# Shaping a minibinder against the Obg domain

The target is the Obg domain of the GTPase Obg from Chloroflexus aurantiacus. The site is a surface built mostly of strands, with hydrophobic side chains bordered by charged and polar loops.

Target sequence: TDFFDQATIVVRAGNGGNGAATFRREKYVPRGGPNGGDGGRGGHVYLIADPEYNTLLHFRYQRKFVAENGGHGGKNAMHGRNGTDVYVPVPPGTVVRATIDGVTYSVDLARPGQRLLAARGGRGGLGNIHFATSTRQAPRLAELGEPGQELTLELELKML

Starting binder, 82 residues: SIDQLLDFVANIVQSSIEQSIEDGKFDDKEAIRILKKIFEHFNKLYKKGKISPEEFKKFLDWYKDLVETIKSVILLKRRRKQ

In silico complex, binder last:
Amino acid sequence: TDFFDQATIVVRAGNGGNGAATFRREKYVPRGGPNGGDGGRGGHVYLIADPEYNTLLHFRYQRKFVAENGGHGGKNAMHGRNGTDVYVPVPPGTVVRATIDGVTYSVDLARPGQRLLAARGGRGGLGNIHFATSTRQAPRLAELGEPGQELTLELELKML
Amino acid sequence: SIDQLLDFVANIVQSSIEQSIEDGKFDDKEAIRILKKIFEHFNKLYKKGKISPEEFKKFLDWYKDLVETIKSVILLKRRRKQ
């Protein structure tokens, strides 16, 4: 049997960055309006069928793939930077399987260049600039970034 | 939970559709094939007792939303160039 034809990996997309809860500082204005910018999107994790790969051996030494978090929002409506996506190469013909609570779904990355969104990055949080016209007394509010997805995936390269 | 598995299936669908659009090959027949494959898989799991009636109801609600999403993508693509 070829145990190099199977691997278990963990993929973790980046969290969205938080929105900022900041205020303009203006001369002669004791309470400037909200100016916090949005957080950036967390990076995605993709698997990609790369014809330059013909085994799963590269997973012997790296089994966890983590995409970058989005940057937090900042003053003056500064948008956080989006996190960098991660692409994990697998041989064409790799079957990707998720099993959650005993229930399985799988997909075959049969075609060279085929890609799978394995874990979606979290959305960036809204900054408090979006509450500039709010009647609320607490423009100190900003959205937290959404967490990125995390999954354990079983990979199998079909052998004949 | 079944919700996390359905998120995974949604990601598969999203990347498949996005790539097919990039390649200029997405059409109604491919959309139908994708939807049929998903339904057959979960219906089979339900018939085998691998998922509960409650989980299958969650799937059906999710599936209806997926169908509407794919219809919207098809309509948007048909109107893409005027």

All structures and outcomes here come from computation, and none has been measured in a laboratory.

The binder lays helix 1 across the target's I100, Y105, L116 and L117, while helix 2 and the following loop meet V103 to Y105. Each step mutates the template, the best binder so far, and is compared with it.

## Helix 1 and its neighbors

Q: What do Q14I and Q19N in helix 1, with H41D in helix 2, do in step 1?

A: Predicted affinity is essentially unchanged, and the template stays. I14 trades a hydrogen bond to target R120 for packing on L117. The shorter N19 still bonds to the backbone of target R115 but no longer to G113. D41 bonds to target Y105 instead of the T104 backbone. Gains and losses may cancel.

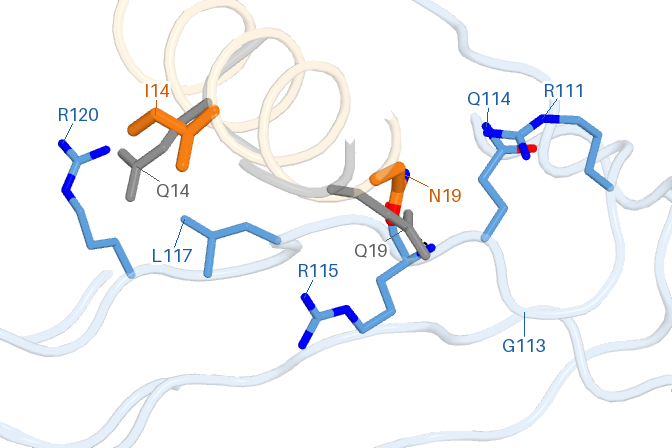
Q19N and Q14I near target G113, R115, L117 and R120, with old side chains gray, new ones orange and target residues blue. These views use one predicted model apiece and draw its polar contacts as dashes; the discussion ignores those that don't recur across predictions.

Q: Step 2 makes Q4S, L5F and I12T in helix 1. What follows?

A: Predicted affinity decreases sharply, and no reliable pose emerges. In the template, Q4 lies against target I100 and L151, L5 against I100 and V103 to Y105, and I12 against Y105, V107 and L116. Smaller polar residues and a rigid ring probably fit these surfaces poorly, though their effects cannot be separated.

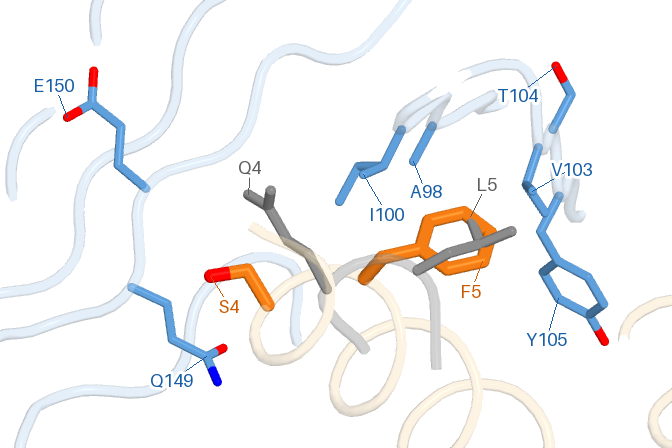
L5F and Q4S beside target I100, V103, Y105 and E150.

Q: How do F8V and S15V, both in helix 1, fare in step 3?

A: There is a large decrease in predicted affinity, with no dependable placement. F8 normally sits among target A98, Y105, L116, L151 and L153, a space valine would probably underfill. Replacing S15 also removes the hydroxyl available to bond with the target's L117 backbone.

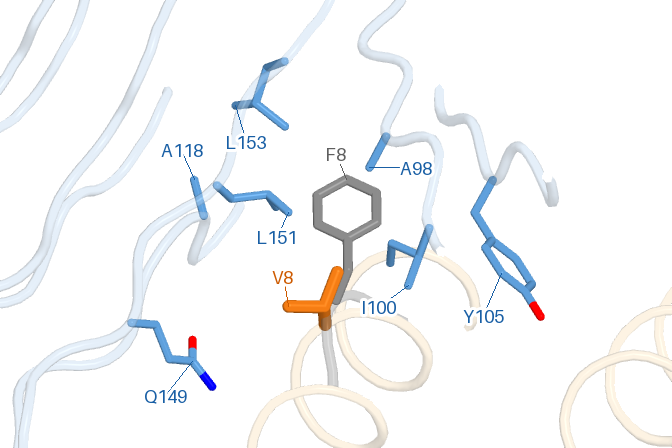
F8V among target A98, I100, Y105, L151 and L153.

Q: What comes of E18D in helix 1 and F42W in helix 2 in step 4?

A: Predicted affinity decreases steeply, and the binder's position is uncertain. E18 only grazes target R115, whereas F42 rests on Y105. The larger tryptophan may not fit there, but aspartate could also weaken helix 1.

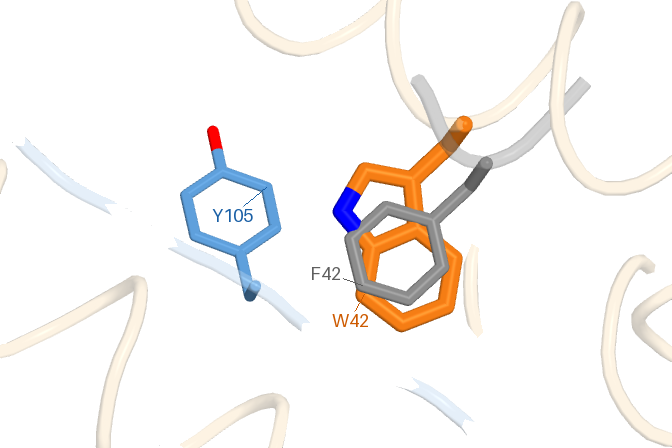
F42W next to target Y105.

Q: Step 5 pairs N11S with Q14L, midway along helix 1. What happens?

A: The pair brings a large decrease in predicted affinity and no trustworthy pose. N11 hydrogen-bonds to target R120 and Q149, and Q14 to R120. Since step 1 tolerates a hydrophobic residue at 14, shortening N11 is the likelier cause.

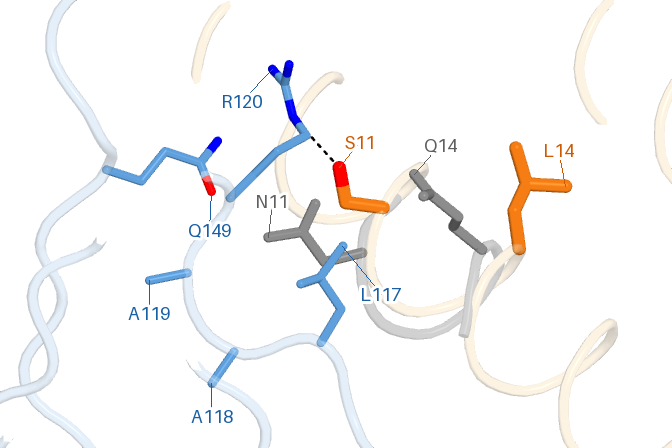
N11S and Q14L near target L117, R120 and Q149.

## The start of helix 1 and the helix 2 flank

Q: What is the effect of Q4K in helix 1 and H41D in helix 2 in step 6?

A: Predicted affinity increases, and this becomes the template. K4 stays against target I100 but gives up L151 and the hydrogen bond to the E150 backbone. Its positive charge may suit nearby target D101, although no salt bridge appears. D41 again bonds to target Y105, while binder F8 gains contact with I100 and binder L45 with V103. Neither mutation is tested alone.

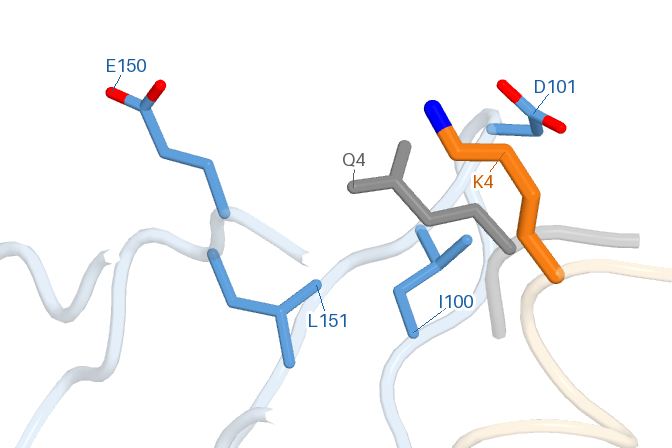
Q4K near target I100, D101, E150 and L151.

Q: Step 7 tries K50I in the loop after helix 2 and E55N in helix 3. What changes?

A: Predicted affinity holds level, so neither is kept. I50 packs against target V103, which lysine only brushes, and position 55 has no lasting target contact either way. The added hydrophobic contact brings no clear benefit in this pairing.

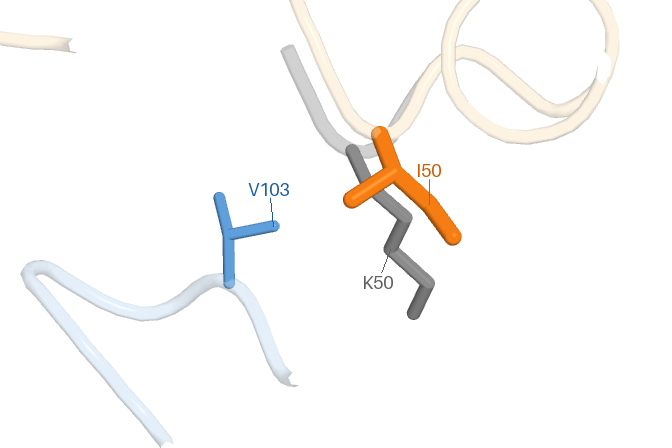
K50I beside target V103.

Q: What do N11W in helix 1 and F42Y in helix 2 do in step 8?

A: They greatly decrease predicted affinity, leaving the pose unresolved. Tryptophan is much bulkier than N11 and is unlikely to reproduce its bonds to target R120 and Q149. Tyrosine adds a hydroxyl where F42 meets target Y105. Either could be responsible.

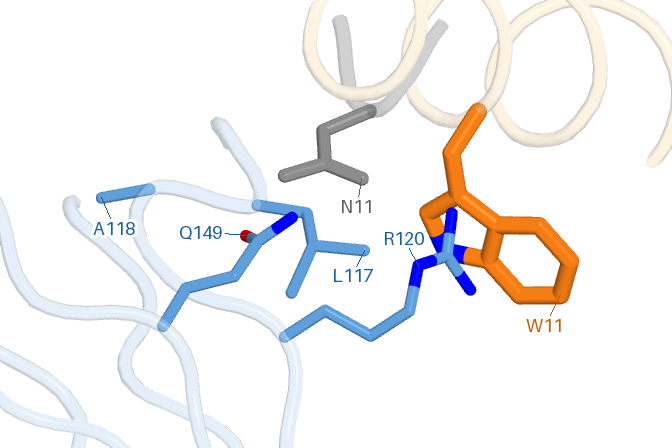
N11W, overlaid on the template's pose, near target L117, R120 and Q149.

Q: How does step 9 turn out, with S15K in helix 1 and L45A in helix 2?

A: Predicted affinity decreases markedly, and no credible pose is found. S15 fits against target L116 and L117, bonding to the latter's backbone, so a long lysine may crowd the spot. Alanine at 45 probably cannot reach target V103 as leucine does.

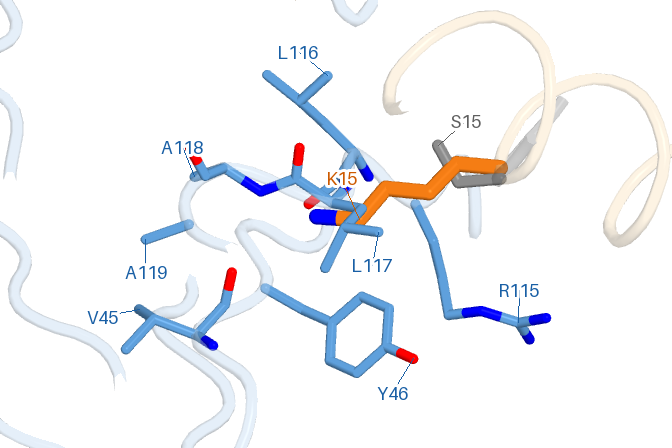
S15K, overlaid on the template's pose, near target R115, L116 and L117.

## Both ends of helix 1

Q: Step 10 combines E18M and Q19N in helix 1 with I51A in the loop. What results?

A: The decrease in predicted affinity is large. N19 touches target Q114 but lacks glutamine's bonds to the G113 and R115 backbone. A51 loses target V103, and binder E22 loses its salt bridge to R115. Position 18 has no steady contact before or after. Q19N is tolerated in step 1, so it may not explain the whole loss.

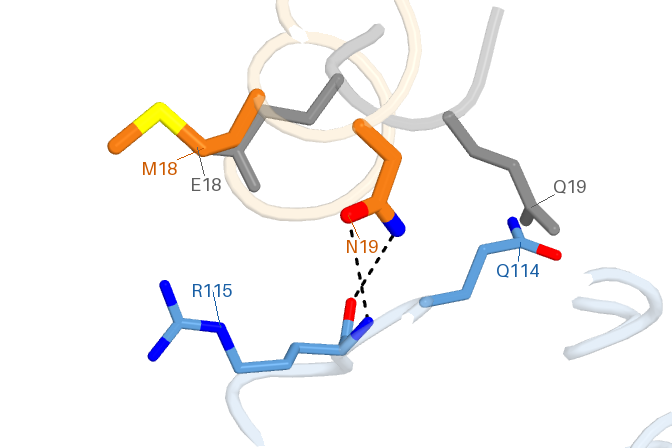
Q19N and E18M near target Q114 and R115, with the old binder overlaid on the new pose.

Q: What about K4E and Q19M, at opposite ends of helix 1, in step 11?

A: Predicted affinity decreases. E4 still meets target I100 but puts a negative charge near D101, which is probably repulsive. M19 lies against target G113 and Q114, yet has no amide to make glutamine's hydrogen bonds.

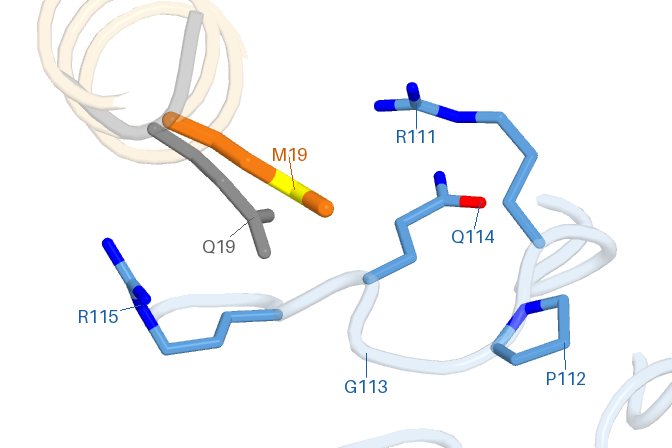
Q19M beside target G113, Q114 and R115.

Q: Where do K4Y and I12W, both in helix 1, lead in step 12?

A: Predicted affinity decreases substantially. Y4 adds contacts with target Q149, E150 and L151, and W12 spreads over V96 to A98, Y105 to V107, L116 and L153. But the binder shifts, its F8 leaving target L151 and L153 and its L5 leaving Y105. The larger rings appear to gain contacts by displacing the existing fit.

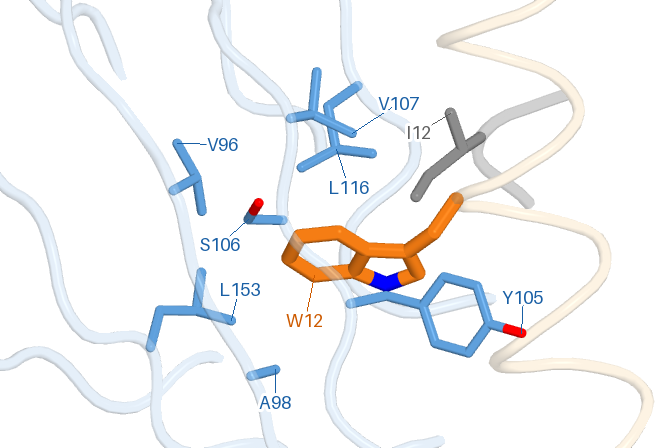
I12W among target V96, A98, Y105, V107, L116 and L153.

## The rim and center of the interface

Q: Step 13 brings together D23E in helix 1, L45F in helix 2 and K50I in the loop. What happens?

A: Predicted affinity increases, and all three enter the template. E23 forms a salt bridge with target R111 that the shorter aspartate lacks. F45 covers target Y105 as well as V103. I50 packs on V103, while binder I51 loses that contact. Given step 7, the gain more plausibly comes from E23, F45 or the combination than from I50 alone.

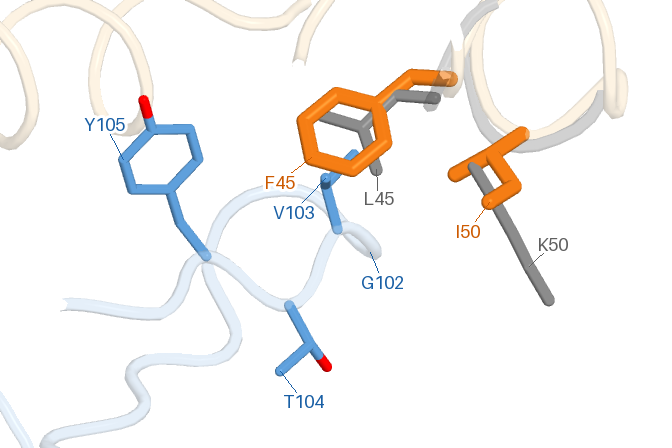
L45F and K50I near target V103 and Y105.

Q: How do V9W and N11T in helix 1, with I50L in the loop, fare in step 14?

A: A steep decrease in predicted affinity leaves no convincing pose. Tryptophan may crowd target Y105, where V9 rests, and threonine lacks the amide that N11 offers R120 and Q149. I50L, beside target V103, is chemically milder, but its share is unknown.

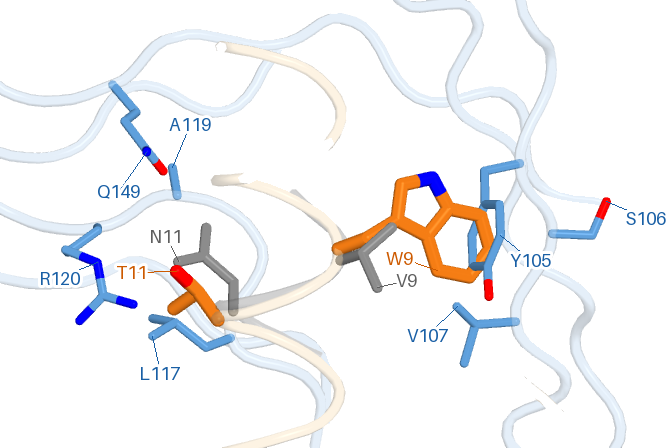
N11T and V9W, overlaid on the template's pose, near target Y105, R120 and Q149.

Q: What follows from L5K and Q19T in helix 1 in step 15?

A: Predicted affinity decreases greatly. Leucine covers target I100, V103 and Y105, but K5 keeps only V103, suggesting that a charged side chain suits this hydrophobic patch poorly. T19 retains the bond to the target's R115 backbone and loses the one to G113.

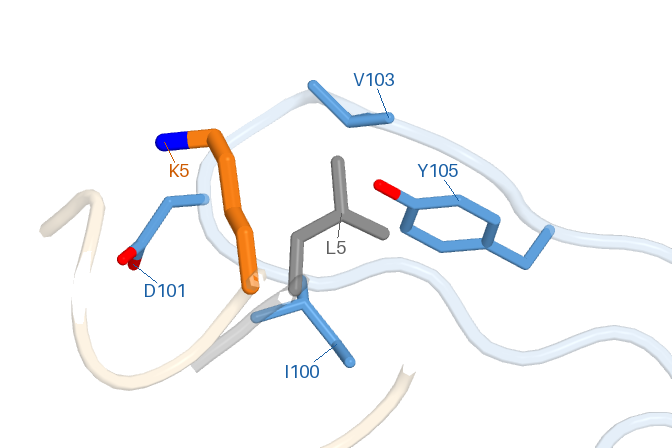
L5K beside target I100, D101, V103 and Y105.

Q: Step 16 makes I2F near the N terminus, Q19N in helix 1 and L66F in helix 3. What is the outcome?

A: Predicted affinity decreases, so the template stands. F2 gains a hydrogen bond to target D101 through its own backbone, and F66, like leucine, stays clear of the target. N19 again loses target G113, and binder L5, N11 and S15 each shed a packing contact. No single cause stands out.

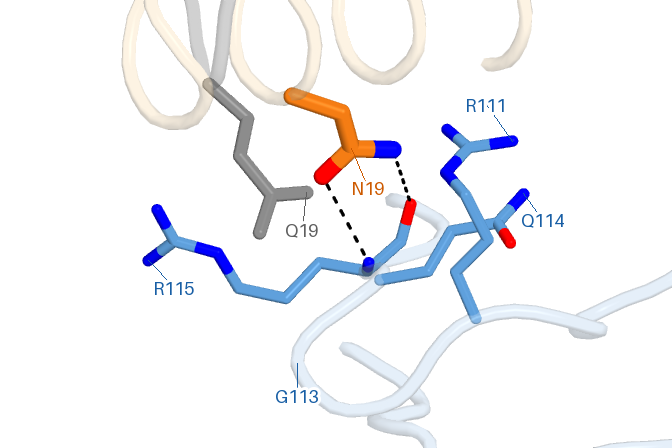
Q19N near target R111, G113, Q114 and R115.

## What this target asks of a binder

The best design is the template from step 13, carrying Q4K, D23E, H41D, L45F and K50I. Its predicted affinity is far above the starting binder's, and its interface is modelled with confidence.

Best design: SIDKLLDFVANIVQSSIEQSIEEGKFDDKEAIRILKKIFEDFNKFYKKGIISPEEFKKFLDWYKDLVETIKSVILLKRRRKQ

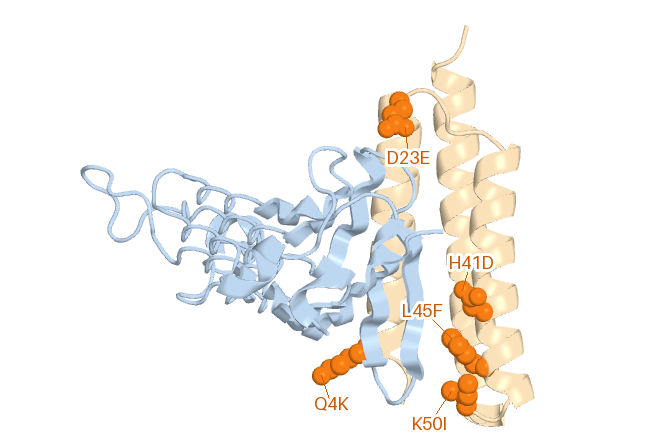
The whole complex, with the target pale blue, the binder pale orange and side chains that differ from the start as orange spheres.

The predictions favor a hydrophobic face of well-matched size on helix 1: binder L5, F8, V9 and I12, covering target A98, I100, V103, Y105, V107, L116 and L151. Binder F42, F45 and I50 extend this cover around target V103 and Y105, with D41 hydrogen-bonding to Y105.

They also favor specific polar partners: asparagine at binder 11 for target R120 and Q149, a small serine at 15 for the L117 backbone, and glutamine at 19 for the G113 and R115 backbone. Glutamates at 22 and 23 pair with target R115 and R111, and lysine at 4 appears preferable to glutamate near target D101.

The changes to avoid, by these predictions, are replacing N11 or S15, shrinking F8, putting charge at 5, and enlarging 9, 12 or 42. Every step changes several residues together, so these preferences remain inferences.